# Reshaping a minibinder against an ArsR family regulator

The target, an ArsR family transcriptional regulator from Bacillales: MDNDIKQAIGIFKALGEENRMKITKILVTENNLCCTEISRELESIAGSTLSHHLKILTECGILSTYKDGTYKYYQVDHELLKRFAPFVLE

The starting binder, 87 residues long: SREELEEVKEEMDKVRELVKADSSSKKLRRQVSRIELKIYLNGLATEKVKEKILKLQRLVRPNDKEVRKKHKEEVEETLQEIEKEIQ

Predicted starting complex, target first:
């Protein structure tokens, strides 16, 4: 199987869930948010559920993380989204 | 292209307006994220530009207005640096 196809399947599976799609769109609109800020933008989601979704999105490459001070921040990979799910960037 | 650069410059001018108006961190972060998106969509995202975008995000992130006011000059400097890099 082509590496691009394997990557696309992982990305489609990750985005095929309503909360993960919402999280991704939130970060397209306002990038570089910590977990608390992402939670605030969502209507209602349990903290453990949010952590689970962020892990899935990070593992497939849609999100990356970095530390700045005491906080861990999440950012979208714009180039990956442009390639595999460009409608999310609209 | 010149049109692509002008699109990014327009979004940067919106940051300048929001800074002048002492706008909230949320409005500023969203506008910086729009600049970031336009830079990536137009193929202008070099490593130097990415570093400057992250710096800009850090400068506008504090919720305390008085902390953000101290960053106004550095925000403008960072915007000018990005403009130079994408020309």

The site on the target combines acidic residues (E30, E37, E41, D68), a loop carrying N31 and N32, two strand tyrosines (Y66, Y73) and a helical patch (H78, E79, K82, L89). The binder meets it with its second and third helices.

All structures and binding effects here, however plausible, are computed rather than measured. Each step is compared with the reference, the best design up to that point.

## Step 1: R to E at position 29, S to D at 33, R to Q at 61

Q: Are these substitutions good or bad for predicted binding?

A: Very bad, and no reliable pose emerges. Binder R29 and S33 lie against target E30, while binder R61 rests on target Y73. Placing two acids beside a glutamate probably causes repulsion, though the change at 61 may contribute.

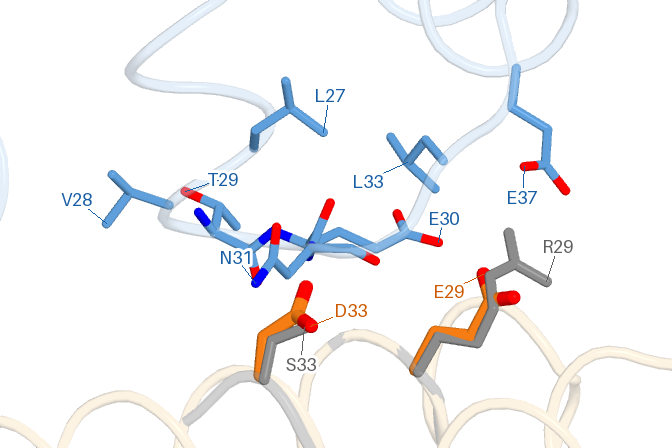
S to D at 33 and R to E at 29, overlaid on the reference pose, with old side chains gray, new ones orange and target residues, including E30 and N31, blue. In every panel, a dashed line is a polar contact in that particular model; the text counts only contacts that most of the models share.

## Step 2: K to E at position 48, Q to Y at 57, N to H at 63

Q: Might these changes make a weaker binder?

A: Not weaker; it is predicted to be stronger, in fact. Binder Q57 only grazes target N31 and N32, whereas Y57 packs against both. Binder H63 brushes target E37, and position 48 has no lasting contact before or after. The broad aromatic ring plausibly covers the loop better, but its effect is not isolated. All three substitutions enter the reference.

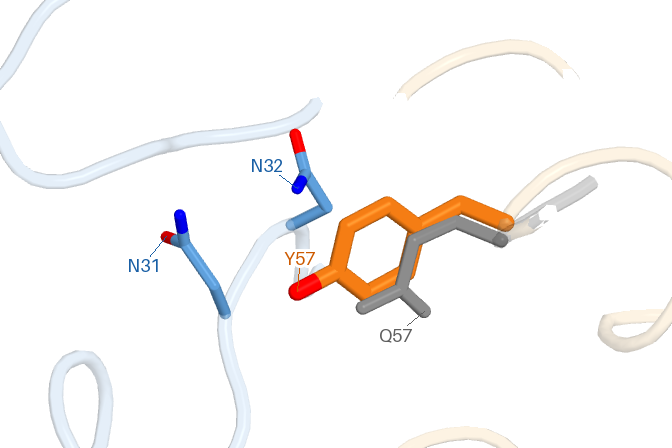
Q to Y at 57, beside target N31 and N32.

## Step 3: R to L at position 29, L to Y at 41

Q: In terms of predicted binding, is this an improvement or a regression?

A: A large regression. Leucine at 29 loses arginine's packing and salt bridge with target E30. Tyrosine at 41 loses the backbone hydrogen bond to target K82. Binder R61 gains a hydrogen bond to the target's N32 backbone, apparently too little compensation.

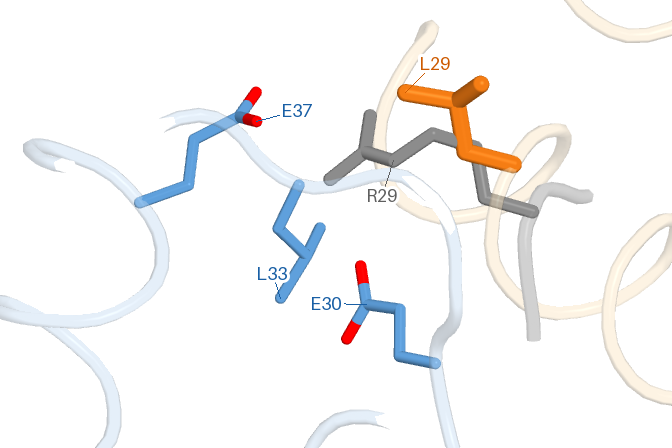
R to L at 29, near target E30 and E37.

## Step 4: K to G at position 26, R to K at 61, H to R at 63

Q: Does this make the binder stickier?

A: No, far less sticky by prediction, with an uncertain pose. In the reference, binder K26 pairs with target E30 and E41, and binder R61 now engages target Y66, D68 and Y73. Glycine removes a charge, and lysine lacks arginine's flat hydrogen-bonding head. Either could matter, as could the change at 63.

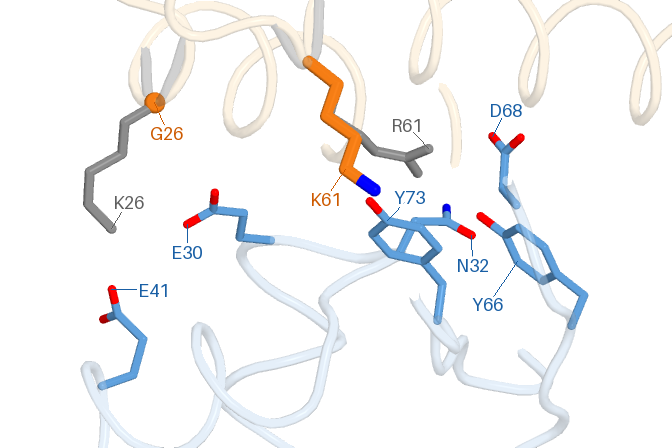
R to K at 61 and K to G at 26, overlaid on the reference pose near target E30, E41 and D68.

## Step 5: K to L at position 26, L to V at 37, A to M at 45

Q: Good or bad for binding?

A: Very bad, as modelled, and the binder cannot be placed reliably. Leucine at 26 cannot form salt bridges, and the shorter valine at 37 may fall short of target L89. Binder A45 has no stable contact to lose.

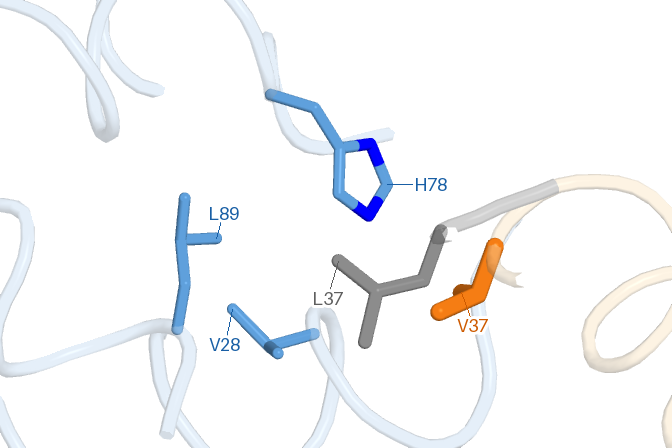
L to V at 37, near target V28, H78 and L89.

## Step 6: L to F at positions 41 and 54

Q: Could you tell me whether this weakens binding?

A: Yes, the prediction is a weaker binder. Position 41 keeps its backbone hydrogen bond to target K82, and position 54 still rests on target Y66. The contacts do not explain the decline.

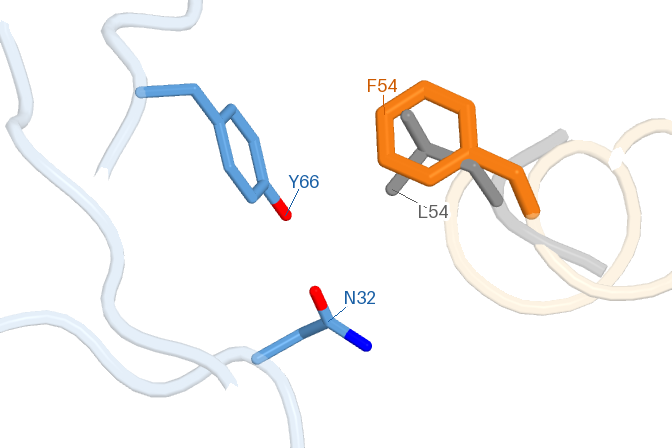
L to F at 54, near target N32 and Y66.

## Step 7: S to G at position 33, E to Q at 36, R to H at 61

Q: An improvement or a regression over the reference?

A: A steep predicted regression, without a dependable pose. Binder S33 and E36 both hydrogen-bond to target N31 in the reference. Glycine removes serine's hydroxyl and may loosen the helix, while the short, mostly neutral histidine is a poor salt-bridge partner for target D68.

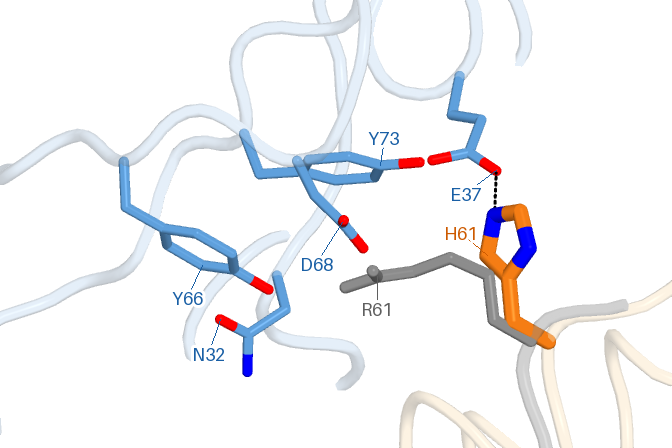
R to H at 61, near target Y66, D68 and Y73.

## Step 8: R to E at position 30, R to F at 61

Q: Is this variant stickier to the target?

A: No, it is computed to be much less sticky, and its placement is unclear. In the reference, binder R30 forms salt bridges with target E30 and E41, as binder R61 does with target D68. Reversing one charge and removing the other probably spoils the match to this acidic surface.

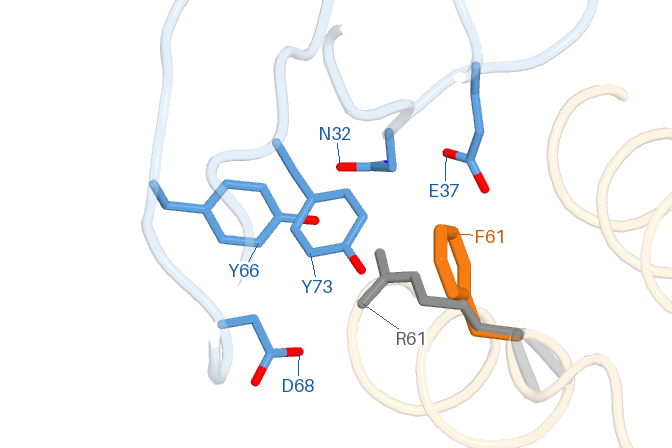
R to F at 61, overlaid on the reference pose near target Y66, D68 and Y73.

## Step 9: L to D at position 37, L to F at 41

Q: Is this pair good or bad for predicted binding?

A: Very bad, with no trustworthy pose. Binder L37 makes a hydrophobic contact with target L89, and burying a charged aspartate there is likely costly. Phenylalanine at 41 may add to the loss.

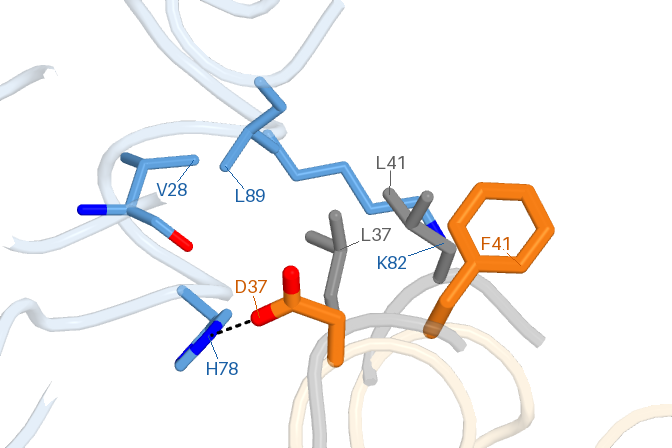
L to D at 37 and L to F at 41, near target K82 and L89.

## Step 10: E to L at position 36, L to R at 37, R to G at 58

Q: Would these substitutions make a weaker binder?

A: Yes, a far weaker one is predicted. Leucine at 36 still touches target H78 but loses the hydrogen bond to target N31, and glycine at 58 gives up target D68. Arginine at 37 packs against target L89 and bonds to its backbone, yet the pose shifts and binder K26 loses its salt bridge to target E30.

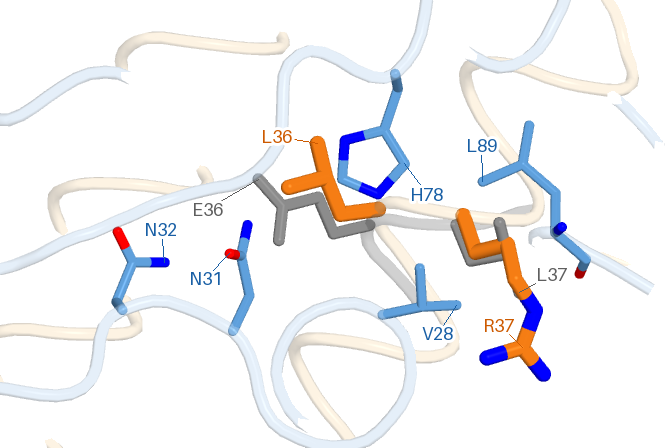
E to L at 36 and L to R at 37, near target N31, H78 and L89.

## Step 11: E to W at position 36, L to R at 37, R to L at 58

Q: Does modelled binding improve or regress?

A: It regresses sharply, leaving the pose unresolved. Bulky tryptophan cannot accept a hydrogen bond from target N31 as glutamate can, and leucine cannot pair with target D68. Arginine also brings charge to the hydrophobic contact with target L89. Any of these may be responsible.

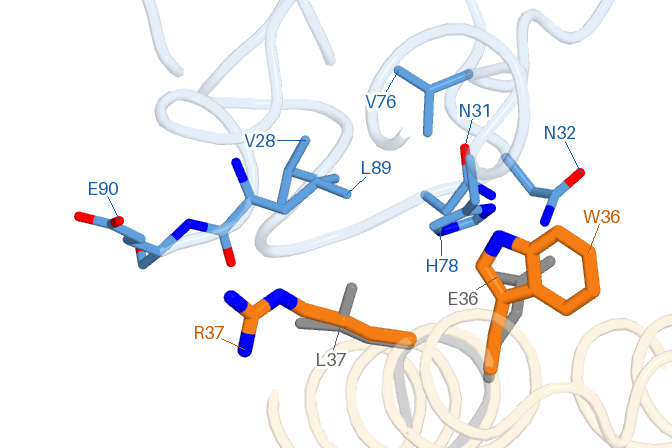
E to W at 36 and L to R at 37, overlaid on the reference pose near target N31, H78 and L89.

## Step 12: L to V at position 41, R to M at 61

Q: Do these changes make the binder stickier?

A: No, it is expected to be far less sticky. Methionine lies against target N32 and Y73 but lacks arginine's polar links to target Y66 and D68. Valine loses the backbone bond to target K82. Binder K26 and R29 also lose their salt bridges to target E30, with R29 turning to target E37 and N32.

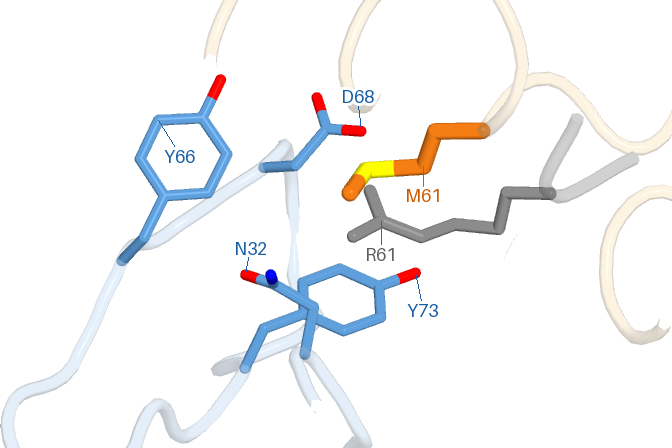
R to M at 61, near target N32, Y66, D68 and Y73.

## Step 13: L to W at position 41, R to I at 58

Q: Good or bad for computed binding?

A: Bad. Tryptophan keeps the backbone hydrogen bond and adds packing against target K82, P86 and L89, while binder K50 gains a salt bridge to target E79. Isoleucine, however, hardly reaches target D68, and that lost salt bridge may outweigh the gains.

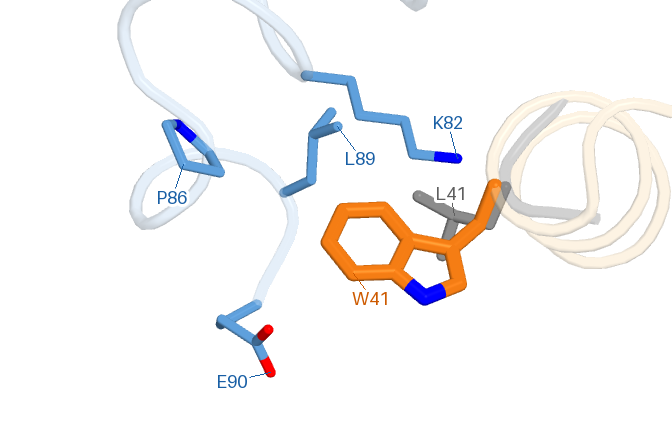
L to W at 41, near target K82, P86 and L89.

## Step 14: K to M at position 26, L to D at 37, L to F at 41

Q: I wonder, is this a weaker binder?

A: Yes, much weaker by prediction, with no settled pose. It repeats the substitutions of step 9, including the aspartate facing target L89, and also removes the positive charge that pairs with target E30 and E41.

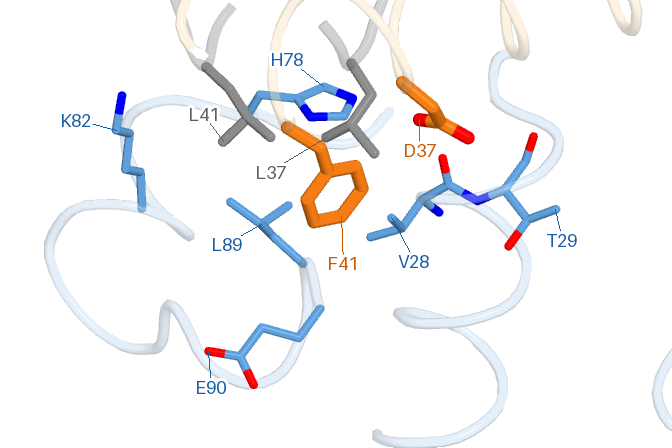
L to D at 37 and L to F at 41, near target V28, K82 and L89.

## Step 15: R to M at position 30, E to A at 36, L to F at 41

Q: For binding, is this an improvement or a regression?

A: A large computed regression, and the pose is in doubt. Methionine offers no charge to target E30 and E41, and alanine no side-chain hydrogen bond to target N31. These likely costs cannot be separated from the effect of phenylalanine at 41.

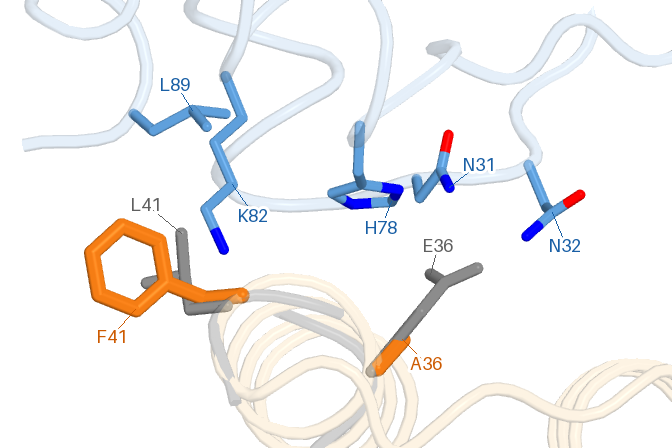
L to F at 41 and E to A at 36, overlaid on the reference pose near target N31, H78 and K82.

## Step 16: K to P at position 27, I to T at 35

Q: Does this pair make the binder stickier?

A: Yes, it is predicted to be stickier. Neither position touches the target steadily, before or after, so their contacts do not explain the gain. Both lie in the binder's second helix, and since proline restricts the backbone, an indirect effect on helix shape is possible. Both substitutions join the reference.

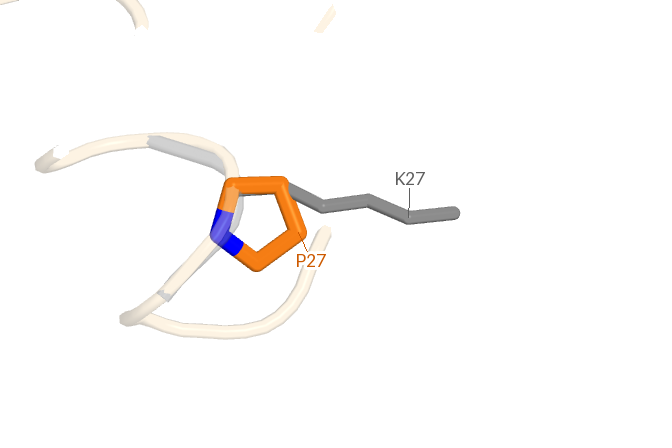
K to P at 27, with no target residue close enough to draw.

## Step 17: P to R at position 62, V to N at 67

Q: Are these changes good or bad for binding?

A: Very bad, the prediction says. Neither position, in a loop and the fourth helix respectively, holds a target contact in either design. Yet binder K26 loses its salt bridge to target E30, and binder L41 its backbone bond to target K82. Replacing a rigid proline and a hydrophobic valine may disturb the supporting fold.

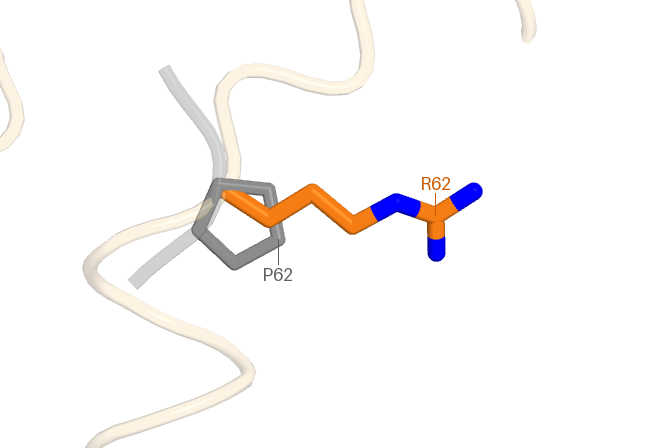
P to R at 62, with no target residue near enough to show.

## Step 18: R to N at position 30, L to Q at 41, R to H at 61

Q: Might this variant bind more weakly?

A: Yes, far more weakly, as modelled. Asparagine still lies against target E30, but glutamine loses the backbone bond to target K82. Histidine packs and hydrogen-bonds with target Y73 while giving up target Y66 and D68. Salt bridges from binder K26 to target E30 and binder R58 to target D68 also vanish, which a new bond from binder S33 to the target's T29 backbone apparently cannot offset.

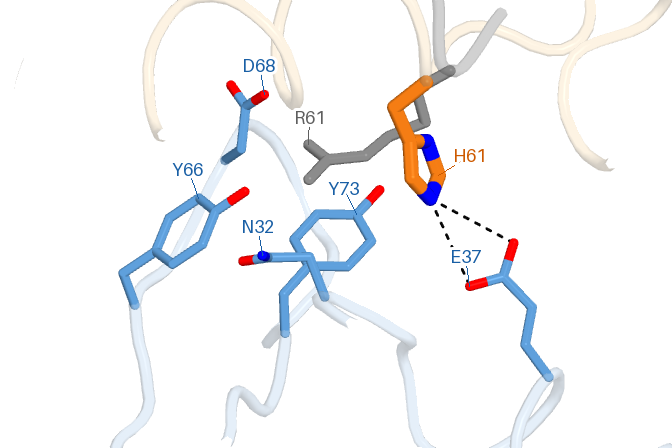
R to H at 61, near target Y66, D68 and Y73.

## Step 19: R to F at position 29, R to K at 30, L to I at 41

Q: Is this an improvement or a regression over the reference?

A: A large predicted regression, with no convincing pose. Binder R29 now forms salt bridges with target E30 and E37, which phenylalanine cannot make. That is a plausible cause, though the milder substitutions at 30 and 41 could also matter.

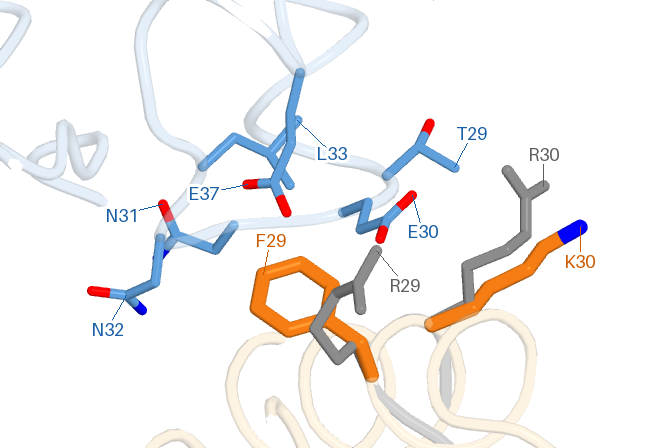
R to F at 29 and R to K at 30, overlaid on the reference pose near target E30 and E37.

## The resulting design

The best design carries the substitutions of steps 2 and 16: K to P at position 27, I to T at 35, K to E at 48, Q to Y at 57 and N to H at 63. Its predicted binding is far better than that of the starting design, and its interface is modelled with confidence.

Its sequence: SREELEEVKEEMDKVRELVKADSSSKPLRRQVSRTELKIYLNGLATEEVKEKILKLYRLVRPHDKEVRKKHKEEVEETLQEIEKEIQ

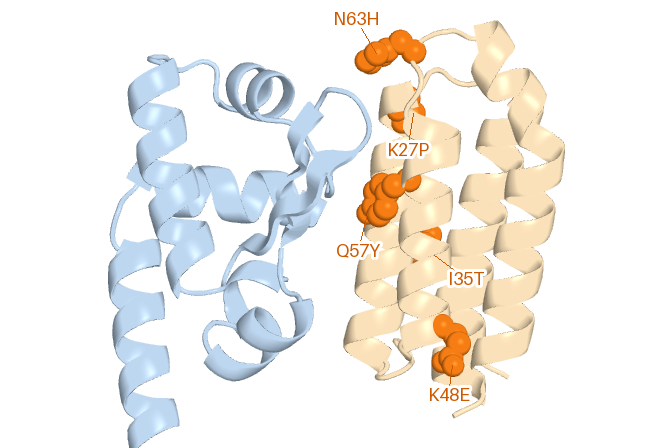
The final complex, with the target pale blue, the binder pale orange and side chains that differ from the start as orange spheres.

## What this target wants from a binder

Every step combines substitutions, so preferences at single positions are inferences.

The predictions favor positive charge facing the target's acids: binder K26, R29 and R30 around target E30, E37 and E41, and binder R58 and R61 at target D68. Arginine seems especially suited to position 61, where it also hydrogen-bonds to target Y66 and packs against target Y73.

At the target's N31 and N32 loop, they favor hydrogen bonding from binder S33 and E36, with an aromatic ring at 57. Binder L37, Y40 and L54 supply packing against target L89, H78 and Y66 respectively, although Y40 is never varied. Leucine remains the choice at 41, with its backbone bond to target K82.

The predictions argue against acids at binder positions 29, 30, 33 and 37, against trading salt bridges for hydrophobic bulk, and against assuming that residues away from the interface can be changed without effect.